Editing a nanobody against an Enterobacterales nucleoside transporter

One strand glutamate stood out on this target, a nucleoside transporter from Enterobacterales: the starting nanobody reached it from both CDR1 and CDR3, with hydrogen bonds and a salt bridge. All structures and effects on binding here came from computation, not experiment.

Target sequence: MTSGPAYYNLSAGTFRNTGSSEMKDGIYRVVFESSLPSFGEGIVVISDGKVHGGDIGFVCRGRLARPVMELSISQYDNELPSVLGMEGNYDLVLKYEKTDDDEYYFTGHVKGDESRVITANAVFITGLLPS

Starting nanobody: EVQLVESGGGLVQPGGSLTLSCAASGFNVRFYRMAWYRQAPGKKRELVAAINPIGSTIYMDSVKGRFTISRDNAKNSVYLQMNSLRAEDTAVYYCARINLVRPPYDSWGQGTLVTVSS

This is the structural model for those sequences.
């Protein structure tokens, strides 16, 4: 893609090329893990640069600012431990990149505690209802 | 076009060592859980070792302390260092990419034969 201007690359027009690593609006399946020997699974909704989702014990809300995603994680079922070994609420700072069509990889840590590392893979499931 | 190519198998005496290599193409190993499986004749394929993107590892009990899985992201490769080999380690060893979020959940190489014999 280095041989032509952005407009000459029709598959890569300026807005479409900048969106090739962007997470399109939709509903995503997420599988996440930490340095602890456990998995988590959840659902995330991306809409207009905002992130909402959760799993069986936690909800998340956040924002995309490519290539970074910041998430606030809130526990709603205090009998269920997180994959990070944390109880209660915490913030994540994540960076993300596209790994394949409709598939993304996240890596990051708990804000203020870089030793608590998390990764995730996400796949697009379906689009959102029309506005 | 996920491809996994194993190498480094061969004949070795009990107590010996081998290093298996897995060269990956069509994806970056840094994004995925990678694993070594093995299959001896007449037996089911079994997980030997796995490494996740953070570098956390798991091993089957019979190989703990003897085998080490590692990943070199710059070479897009995965390795299995096998020490103190025993006759029961004789098998075809397969490298696998594990995609936890969608099928195909497991992608496999062709395998490399390890024979441990006097």
């Amino acid at each position: 893609m280095t041989s032509g201007p952005a407009y000459y690359n029709l598959s890569a027009g300026t807005f479409r090329n900048t969106g090739s690593s962007e997470m399109k609006d939709g509903i995503y399946r997420v599988v996440f893990e930490s340095s602890l020997p456990s998995f988590g699974e959840g659902i995330v909704v991306i809409s207009d640069g905002k992130v909402h989702g959760g799993d069986i014990g936690f909800v998340c809300r956040g924002r995309l600012a490519r290539p970074v995603m910041e998430l606030s994680i809130s526990q709603y079922d205090n009998e269920l431990p997180s994959v990070l070994g944390m109880e209660g609420n915490y913030d994540l700072v994540l960076k993300y990149e596209k790994t394949d069509d409709d598939e993304y990889y996240f890596t990051g840590h708990v804000k203020g505690d870089e030793s608590r590392v998390i990764t995730a893979n996400a796949v697009f499931i379906t689009g959102l209802l029309p506005s | 076009e996920v491809q996994l190519v194993e190498s480094g198998g061969g004949l070795v005496q009990p107590g010996g060592s081998l290093t298996l290599s897995c060269a990956a193409s069509g994806f970056n190993v840094r994004f995925y859980r990678m694993a070594w499986y093995r299959q001896a004749p007449g037996k089911k394929r079994e997980l030997v070792a796995a490494i996740n993107p953070i570098g956390s590892t798991i091993y089957m009990d019979s190989v703990k302390g003897r085998f080490t899985i590692s990943r070199d992201n710059a070479k897009n490769s995965v390795y299995l260092q096998m020490n103190s080999l025993r006759a029961e380690d004789t098998a075809v060893y397969y490298c696998a990419r594990i995609n936890l979020v969608r099928p195909p959940y497991d992608s496999w190489g062709q395998g490399t034969l390890v024979t441990v014999s006097s």

That glutamate was target Glu103. Numbering ran sequentially along each chain, without an antibody scheme. Each trial edited the best nanobody so far, the parent, and its edits were dropped unless the variant became the new parent.

1. Tyr32 to Phe was paired with binder Tyr105 to Phe. Tyr32 had hydrogen-bonded to and lain against target Glu103, while Tyr105 grazed target Arg29. Scoring the pair suggested poorer predicted binding. Phe32 hardly reached the glutamate, and Phe105 had no stable contact. Losing the hydroxyl that donated to the carboxylate was the likeliest cost.

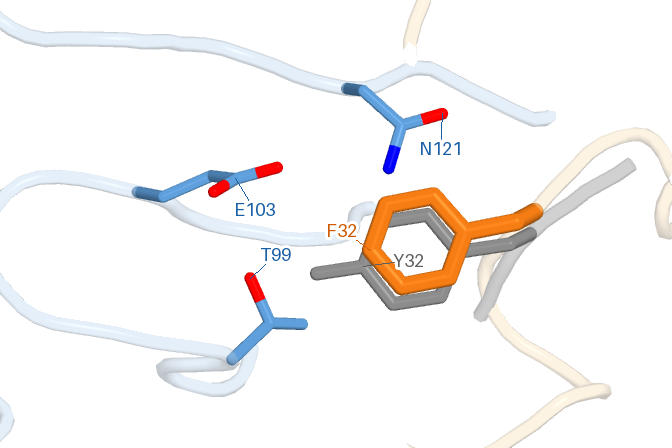
Tyr32 to Phe, with the old side chain gray, the new one orange, and target Thr99, Glu103 and Asn121 blue. Only one of the repeated predictions is pictured each time, with dashes for its possible hydrogen bonds; the text counts only contacts that most of the models share.

2. Asn52 to Arg came with Leu100 to Phe. Asn52 had rested on target Glu33, and Leu100 on target Val31, its backbone bonded to target Arg29. Checked in silico, this looked like a downgrade. Arg52 formed a salt bridge with Glu33 and Phe100 kept the leucine's contacts, though binder Ile54 left target Ile118. The contacts offered no clear explanation, but added bulk may have hurt.

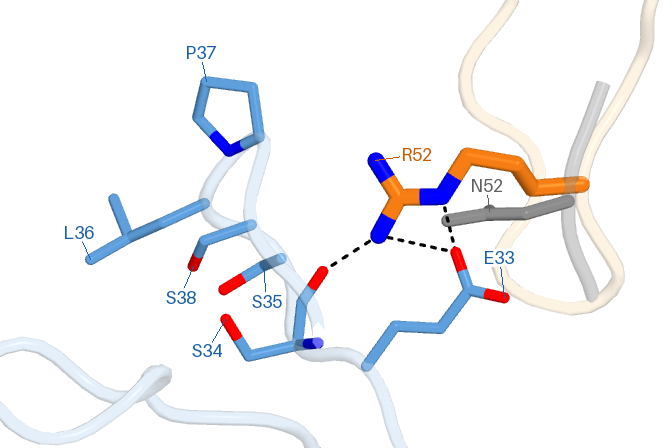
Asn52 to Arg beside target Glu33 through Ser38.

3. Arg30 to Asn and Phe31 to Leu changed CDR1. Arg30 had formed a salt bridge with target Glu97, and Phe31 had covered target Glu97, Thr99 and Tyr105. The variant was predicted to be strongly affinity-lowering. It could not be placed reliably on the target, perhaps because a charge pair and an aromatic surface disappeared together.

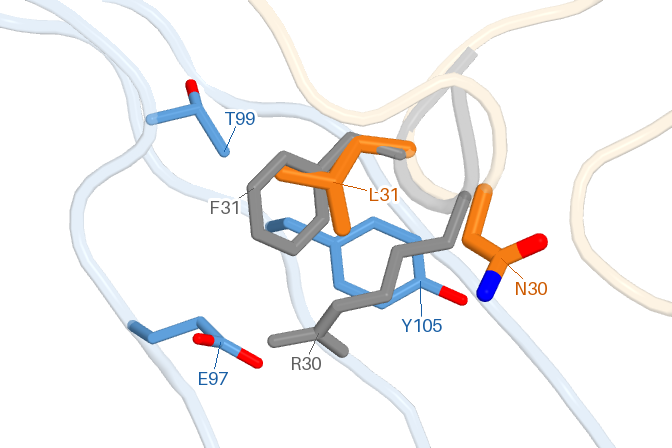
Arg30 to Asn and Phe31 to Leu, laid onto the parent's pose, with target Glu97, Thr99 and Tyr105.

4. Ser56 to Ala accompanied Val101 to Thr. Ser56 had bonded to the backbone of target Ser35, and Val101 had nestled among target Val31, Glu103, Asn121 and Val123. Scoring suggested weaker modelled binding. Ala56 touched Ser35 without the bond, and neither Thr101 nor binder Arg102 packed against Glu103. Threonine resembles valine in shape, but its hydroxyl may have been unwelcome between two target valines.

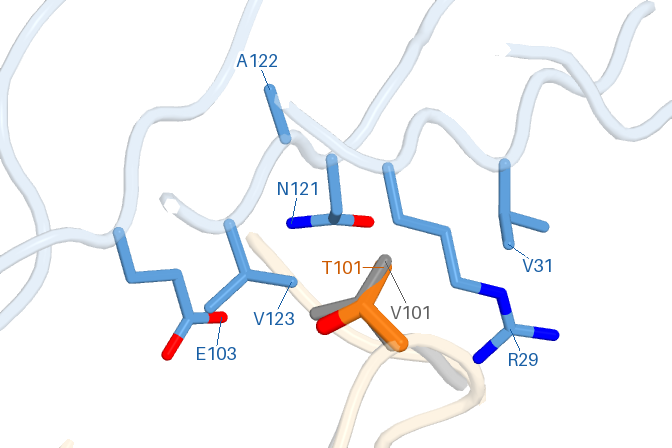
Val101 to Thr among target Val31, Glu103, Asn121 and Val123.

5. Phe31 to Pro and Asn52 to Ile replaced the ring over target Glu97, Thr99 and Tyr105 and the amide against target Glu33. In silico, this looked like a step down. Pro31 no longer reached Glu97, and Ile52 only brushed Glu33. Neither nonpolar replacement seemed suited to its acidic neighbor.

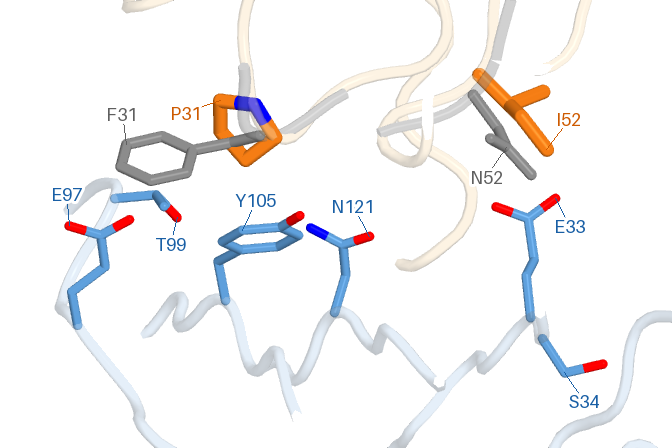
Phe31 to Pro and Asn52 to Ile with target Glu33, Glu97, Thr99 and Tyr105.

6. Pro53 to Thr and Ile54 to Val changed CDR2. Pro53 had touched target Tyr105, while Ile54 spanned target Ser34, Ser35 and Val117 through Thr119. The variant was predicted to be affinity-enhancing and became the parent. Thr53 kept the tyrosine contact and hydrogen-bonded to target Glu33 and Thr119, also bonding to Glu33 through its backbone. Val54 covered less ground. Proline has neither a backbone NH nor a hydroxyl, so the new bonds plausibly helped, although neither edit was tested alone.

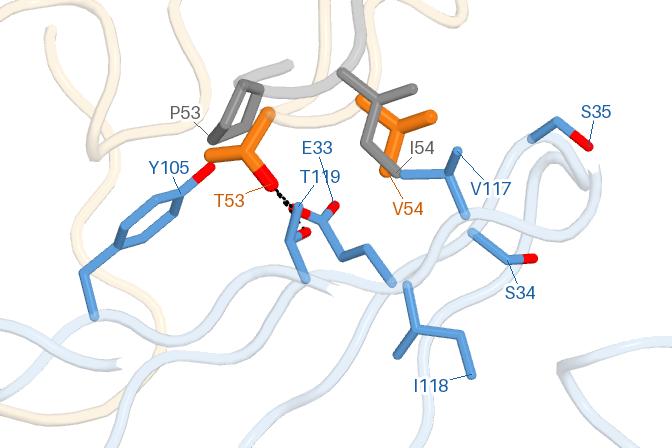
Pro53 to Thr and Ile54 to Val with target Glu33, Ser34, Tyr105, Val117 and Thr119.

7. Arg102 to Ser came with binder Tyr105 to Glu. Arg102 had made salt bridges to target Asp100 and Glu103, whereas Tyr105 only skimmed target Arg29. Scoring suggested much poorer predicted binding. The nanobody shifted, and both new residues made only glancing contacts. Removing a positive charge and adding a negative one probably suited this acidic site badly.

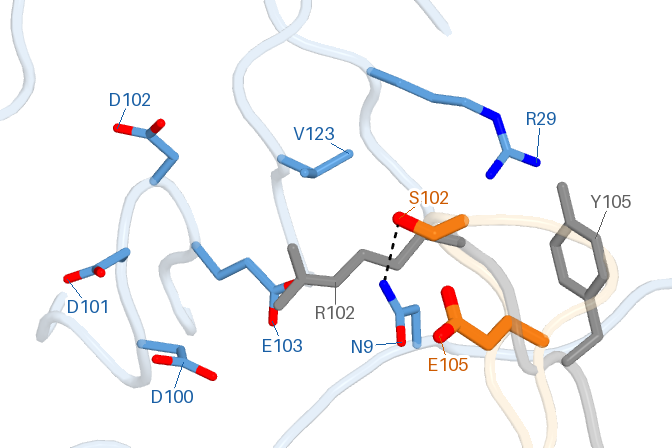
Arg102 to Ser and Tyr105 to Glu with target Arg29, Asp100 through Glu103, and Val123.

8. Thr53 to His was paired with Val101 to Met. Thr53 had bonded to target Glu33 and Thr119, and Val101 had sat against target Val31, Asn121 and Val123. Checked computationally, this looked like a major downgrade. No dependable binding geometry emerged. Both positions lay against target strands, where larger side chains may not have fitted.

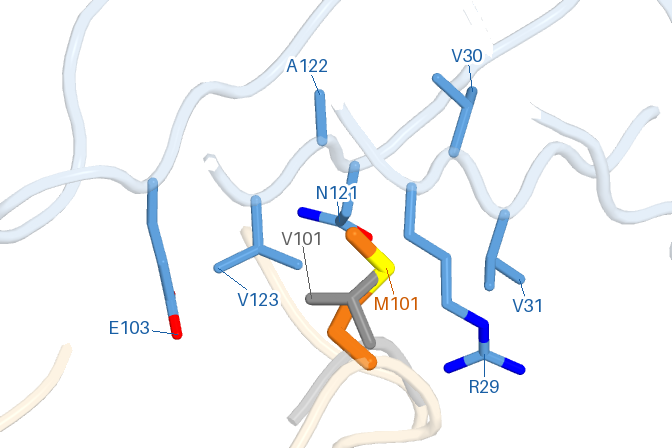
Val101 to Met with target Val31, Asn121 and Val123.

9. Tyr32 to Lys accompanied Leu100 to Ile. Tyr32 had bonded to target Glu103, and Leu100 had lain on target Val31 and Phe39. The variant was predicted to be sharply affinity-lowering. Lys32 made a salt bridge to Glu103 and Ile100 kept the same partners, but binder Thr53 lost its packing on target Tyr105 and Thr119. That hinted at poorer seating without fully explaining so large a drop.

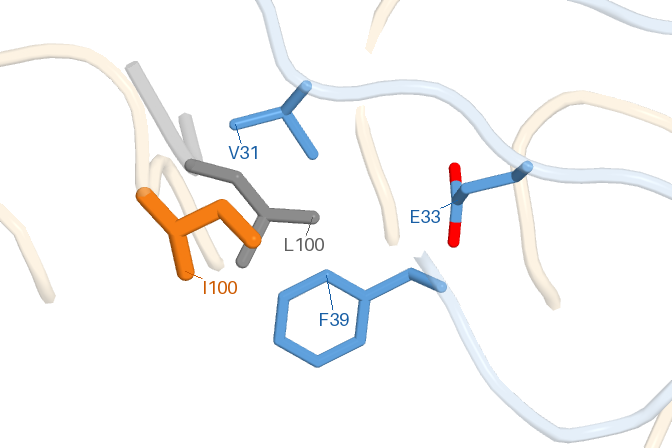
Leu100 to Ile with target Val31, Glu33 and Phe39.

10. Thr53 to Arg and Leu100 to Val replaced, respectively, a hydrogen-bond partner of target Glu33 and Thr119 and the side chain on target Val31 and Phe39. Scoring pointed to far weaker computed binding. The complex was too uncertain to read contacts from. Arginine was probably too long for the threonine's space, and valine may have lacked leucine's reach.

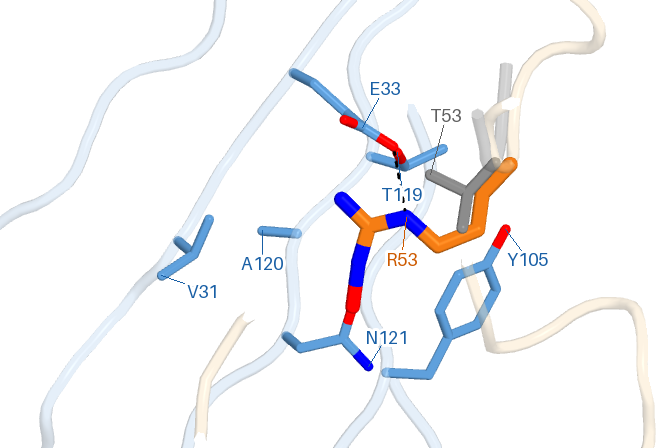
Thr53 to Arg with target Glu33, Tyr105, Thr119 and Asn121.

11. Asn52 to Pro came with Arg102 to Lys. Asn52 had touched target Glu33 and bonded to the backbone of target Ser34, while Arg102 bridged target Asp100 and Glu103. The in silico check indicated a downgrade. Pro52 lost its bond, binder Ser56 left target Ser35, and Lys102 held Glu103 but not Asp100. Proline may have disturbed CDR2, and lysine's single amine apparently could not span both acids.

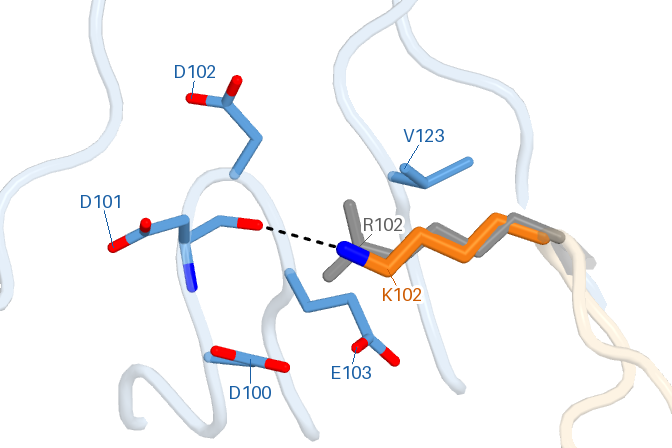
Arg102 to Lys with target Asp100 through Glu103 and Val123.

12. Ser56 to Ala was paired with Pro104 to Gly. Ser56 had touched target Ser35 and bonded to its backbone, while Pro104 had no lasting contact. The variant was predicted to be affinity-enhancing and became the parent. Ala56 stayed against Ser35. Binder Arg33 and Asn52 gained bonds to the backbones of target Pro37 and Leu36, respectively, and binder Pro103 met target Arg29, though Leu100 lost its backbone bond there. Since Ala56 had also appeared in trial 4's setback, the partner edit seemed to matter, with glycine perhaps letting CDR3 resettle.

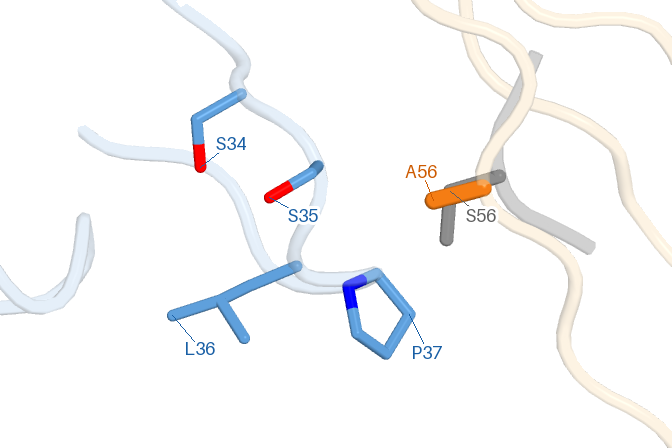
Ser56 to Ala beside target Ser34 through Pro37.

13. Thr53 to Ser accompanied Val101 to Leu. Besides its hydrogen bonds, Thr53 had leaned on target Tyr105, and Val101 had touched target Val31, Glu103, Asn121 and Val123. Scoring suggested reduced predicted binding. Ser53 kept the bonds but lost the tyrosine. Leu101 touched more of the target, yet binder Asn99 lost its bond to Glu103, and binder Arg102 let go of target Asp101 and Val123. Threonine's methyl may have mattered, or leucine may have displaced its neighbors.

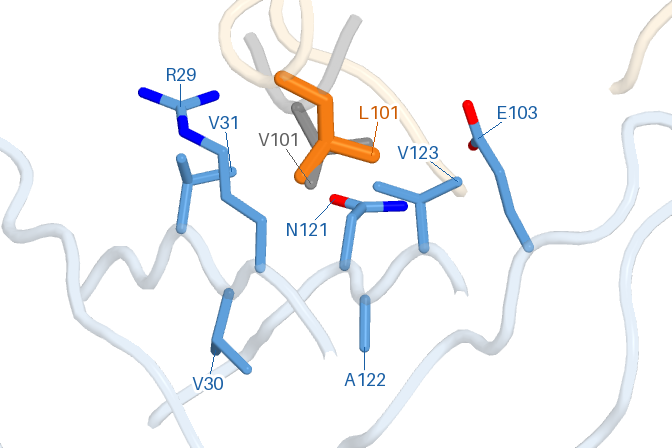
Val101 to Leu with target Arg29 through Val31, Glu103, and Asn121 through Val123.

14. Arg33 to Tyr came with Leu100 to Met. Arg33 had paired with target Glu33 and bonded to the backbone of target Pro37, while Leu100 covered target Val31 and Phe39. In silico, this looked like a severe downgrade. Met100 kept those partners, but Tyr33 merely rested on Glu33, and CDR2 lost bonds to target Glu33 and Leu36. The missing salt bridge was the likelier cause.

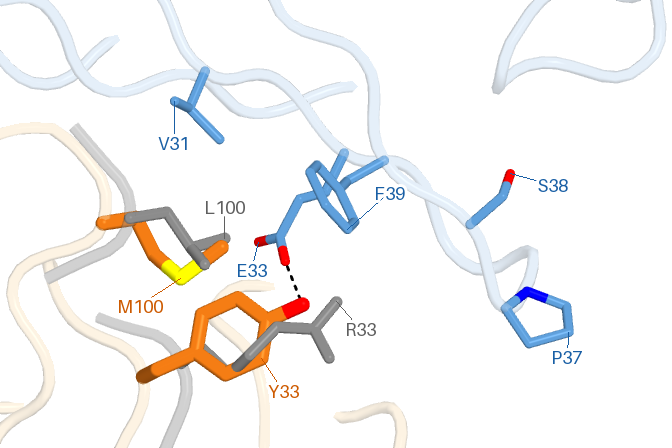
Arg33 to Tyr and Leu100 to Met with target Val31, Glu33, Pro37 and Phe39.

15. Val54 to Leu was paired with Leu100 to Tyr. Val54 had touched target Ser34, Ser35, Val117 and Thr119, and Leu100 had touched target Val31 and Phe39. The variant was predicted to lower affinity greatly. Both replacements retained those contacts, but binder Arg33 lost target Pro37 and binder Val101 lost target Glu103. The extra volume may have kept the surfaces from closing.

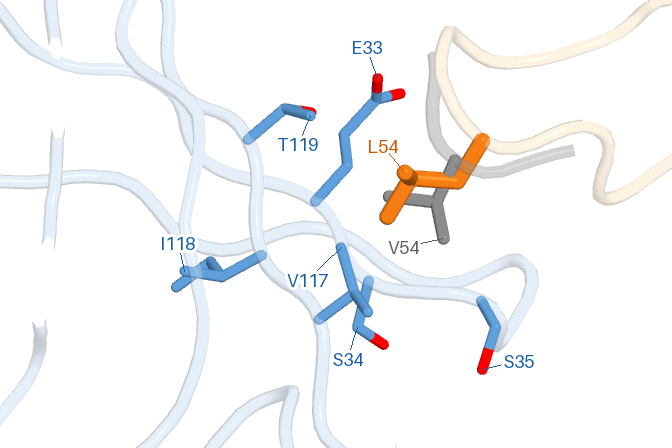
Val54 to Leu with target Ser34, Ser35 and Val117 through Thr119.

16. Phe31 to His accompanied binder Tyr105 to Arg. Phe31 had lain across target Glu97, Thr99 and Tyr105, whereas the binder's tyrosine had no consistent partner. Scoring suggested better predicted binding, and this became the parent. His31 preserved the packing and added a hydrogen bond to Glu97, and binder Leu100 regained its backbone bond to target Arg29. A polar ring plausibly suited the acidic edge, though Arg105, also without steady contact, could have contributed through long-range charge.

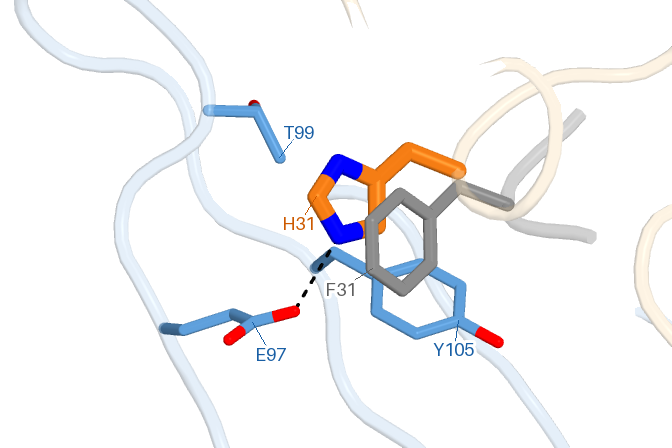
Phe31 to His with target Glu97, Thr99 and Tyr105.

17. Asn52 to Ala came with Val54 to Ile. Asn52 had bonded to the backbones of target Ser34 and Leu36, and Val54 had touched target Ser34, Val117 and Thr119. Checked in silico, the pair looked like a downgrade. Ile54 added target Ile118, but Ala52 made neither bond, and binder Arg33 and Pro103 lost target Pro37 and Arg29, respectively. Extra packing apparently could not replace a polar grip on the loop.

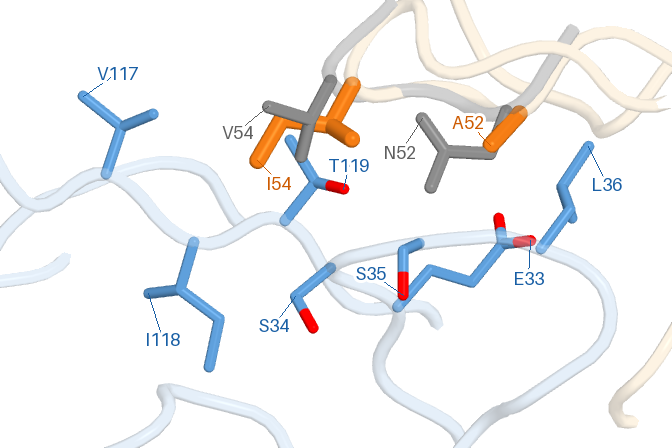
Asn52 to Ala and Val54 to Ile with target Glu33 through Leu36 and Val117 through Thr119.

18. Thr53 to Tyr was paired with Leu100 to Asn. Thr53 had bonded to target Glu33 and Thr119, and Leu100 had covered target Val31 and Phe39. The variant was predicted to be strongly affinity-lowering. Tyr53 traded those bonds for one to target Asn121, binder Asn52 released the target loop, and Asn100 lost Phe39. The ring probably displaced CDR2, while the amide was likely a poor match for a hydrophobic patch.

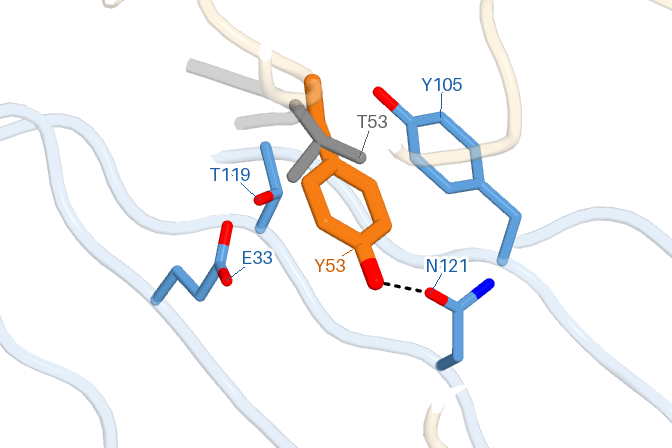
Thr53 to Tyr with target Glu33, Tyr105, Thr119 and Asn121.

The best design came from trial 16 and was predicted to bind far better than the start, with a confidently modelled interface. It carried Phe31 to His, Pro53 to Thr, Ile54 to Val, Ser56 to Ala, Pro104 to Gly and Tyr105 to Arg.

Final nanobody: EVQLVESGGGLVQPGGSLTLSCAASGFNVRHYRMAWYRQAPGKKRELVAAINTVGATIYMDSVKGRFTISRDNAKNSVYLQMNSLRAEDTAVYYCARINLVRPGRDSWGQGTLVTVSS

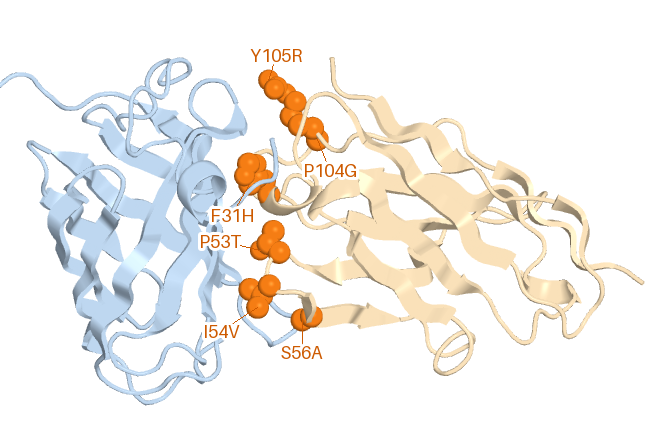
The final complex, with the target pale blue, the binder pale orange and the changed side chains as orange spheres.

Because edits came in pairs, preferences at single positions remained inferences. The predictions favored meeting the target's acids with donors and positive charges: binder Arg30 and His31 at target Glu97, binder Arg33 at target Glu33, and binder Tyr32, Asn99 and Arg102 at target Glu103. In CDR2 they favored Asn52 for bonding to the target loop's backbone, a small, hydroxyl-bearing Thr53, and compact Val54 and Ala56. In CDR3 they favored aliphatic Leu100 and Val101 over target Val31, Phe39 and Val123. They argued against bulk at binder positions 53, 54 and 101, against replacing Asn52 or Leu100, and against giving up the interface arginines.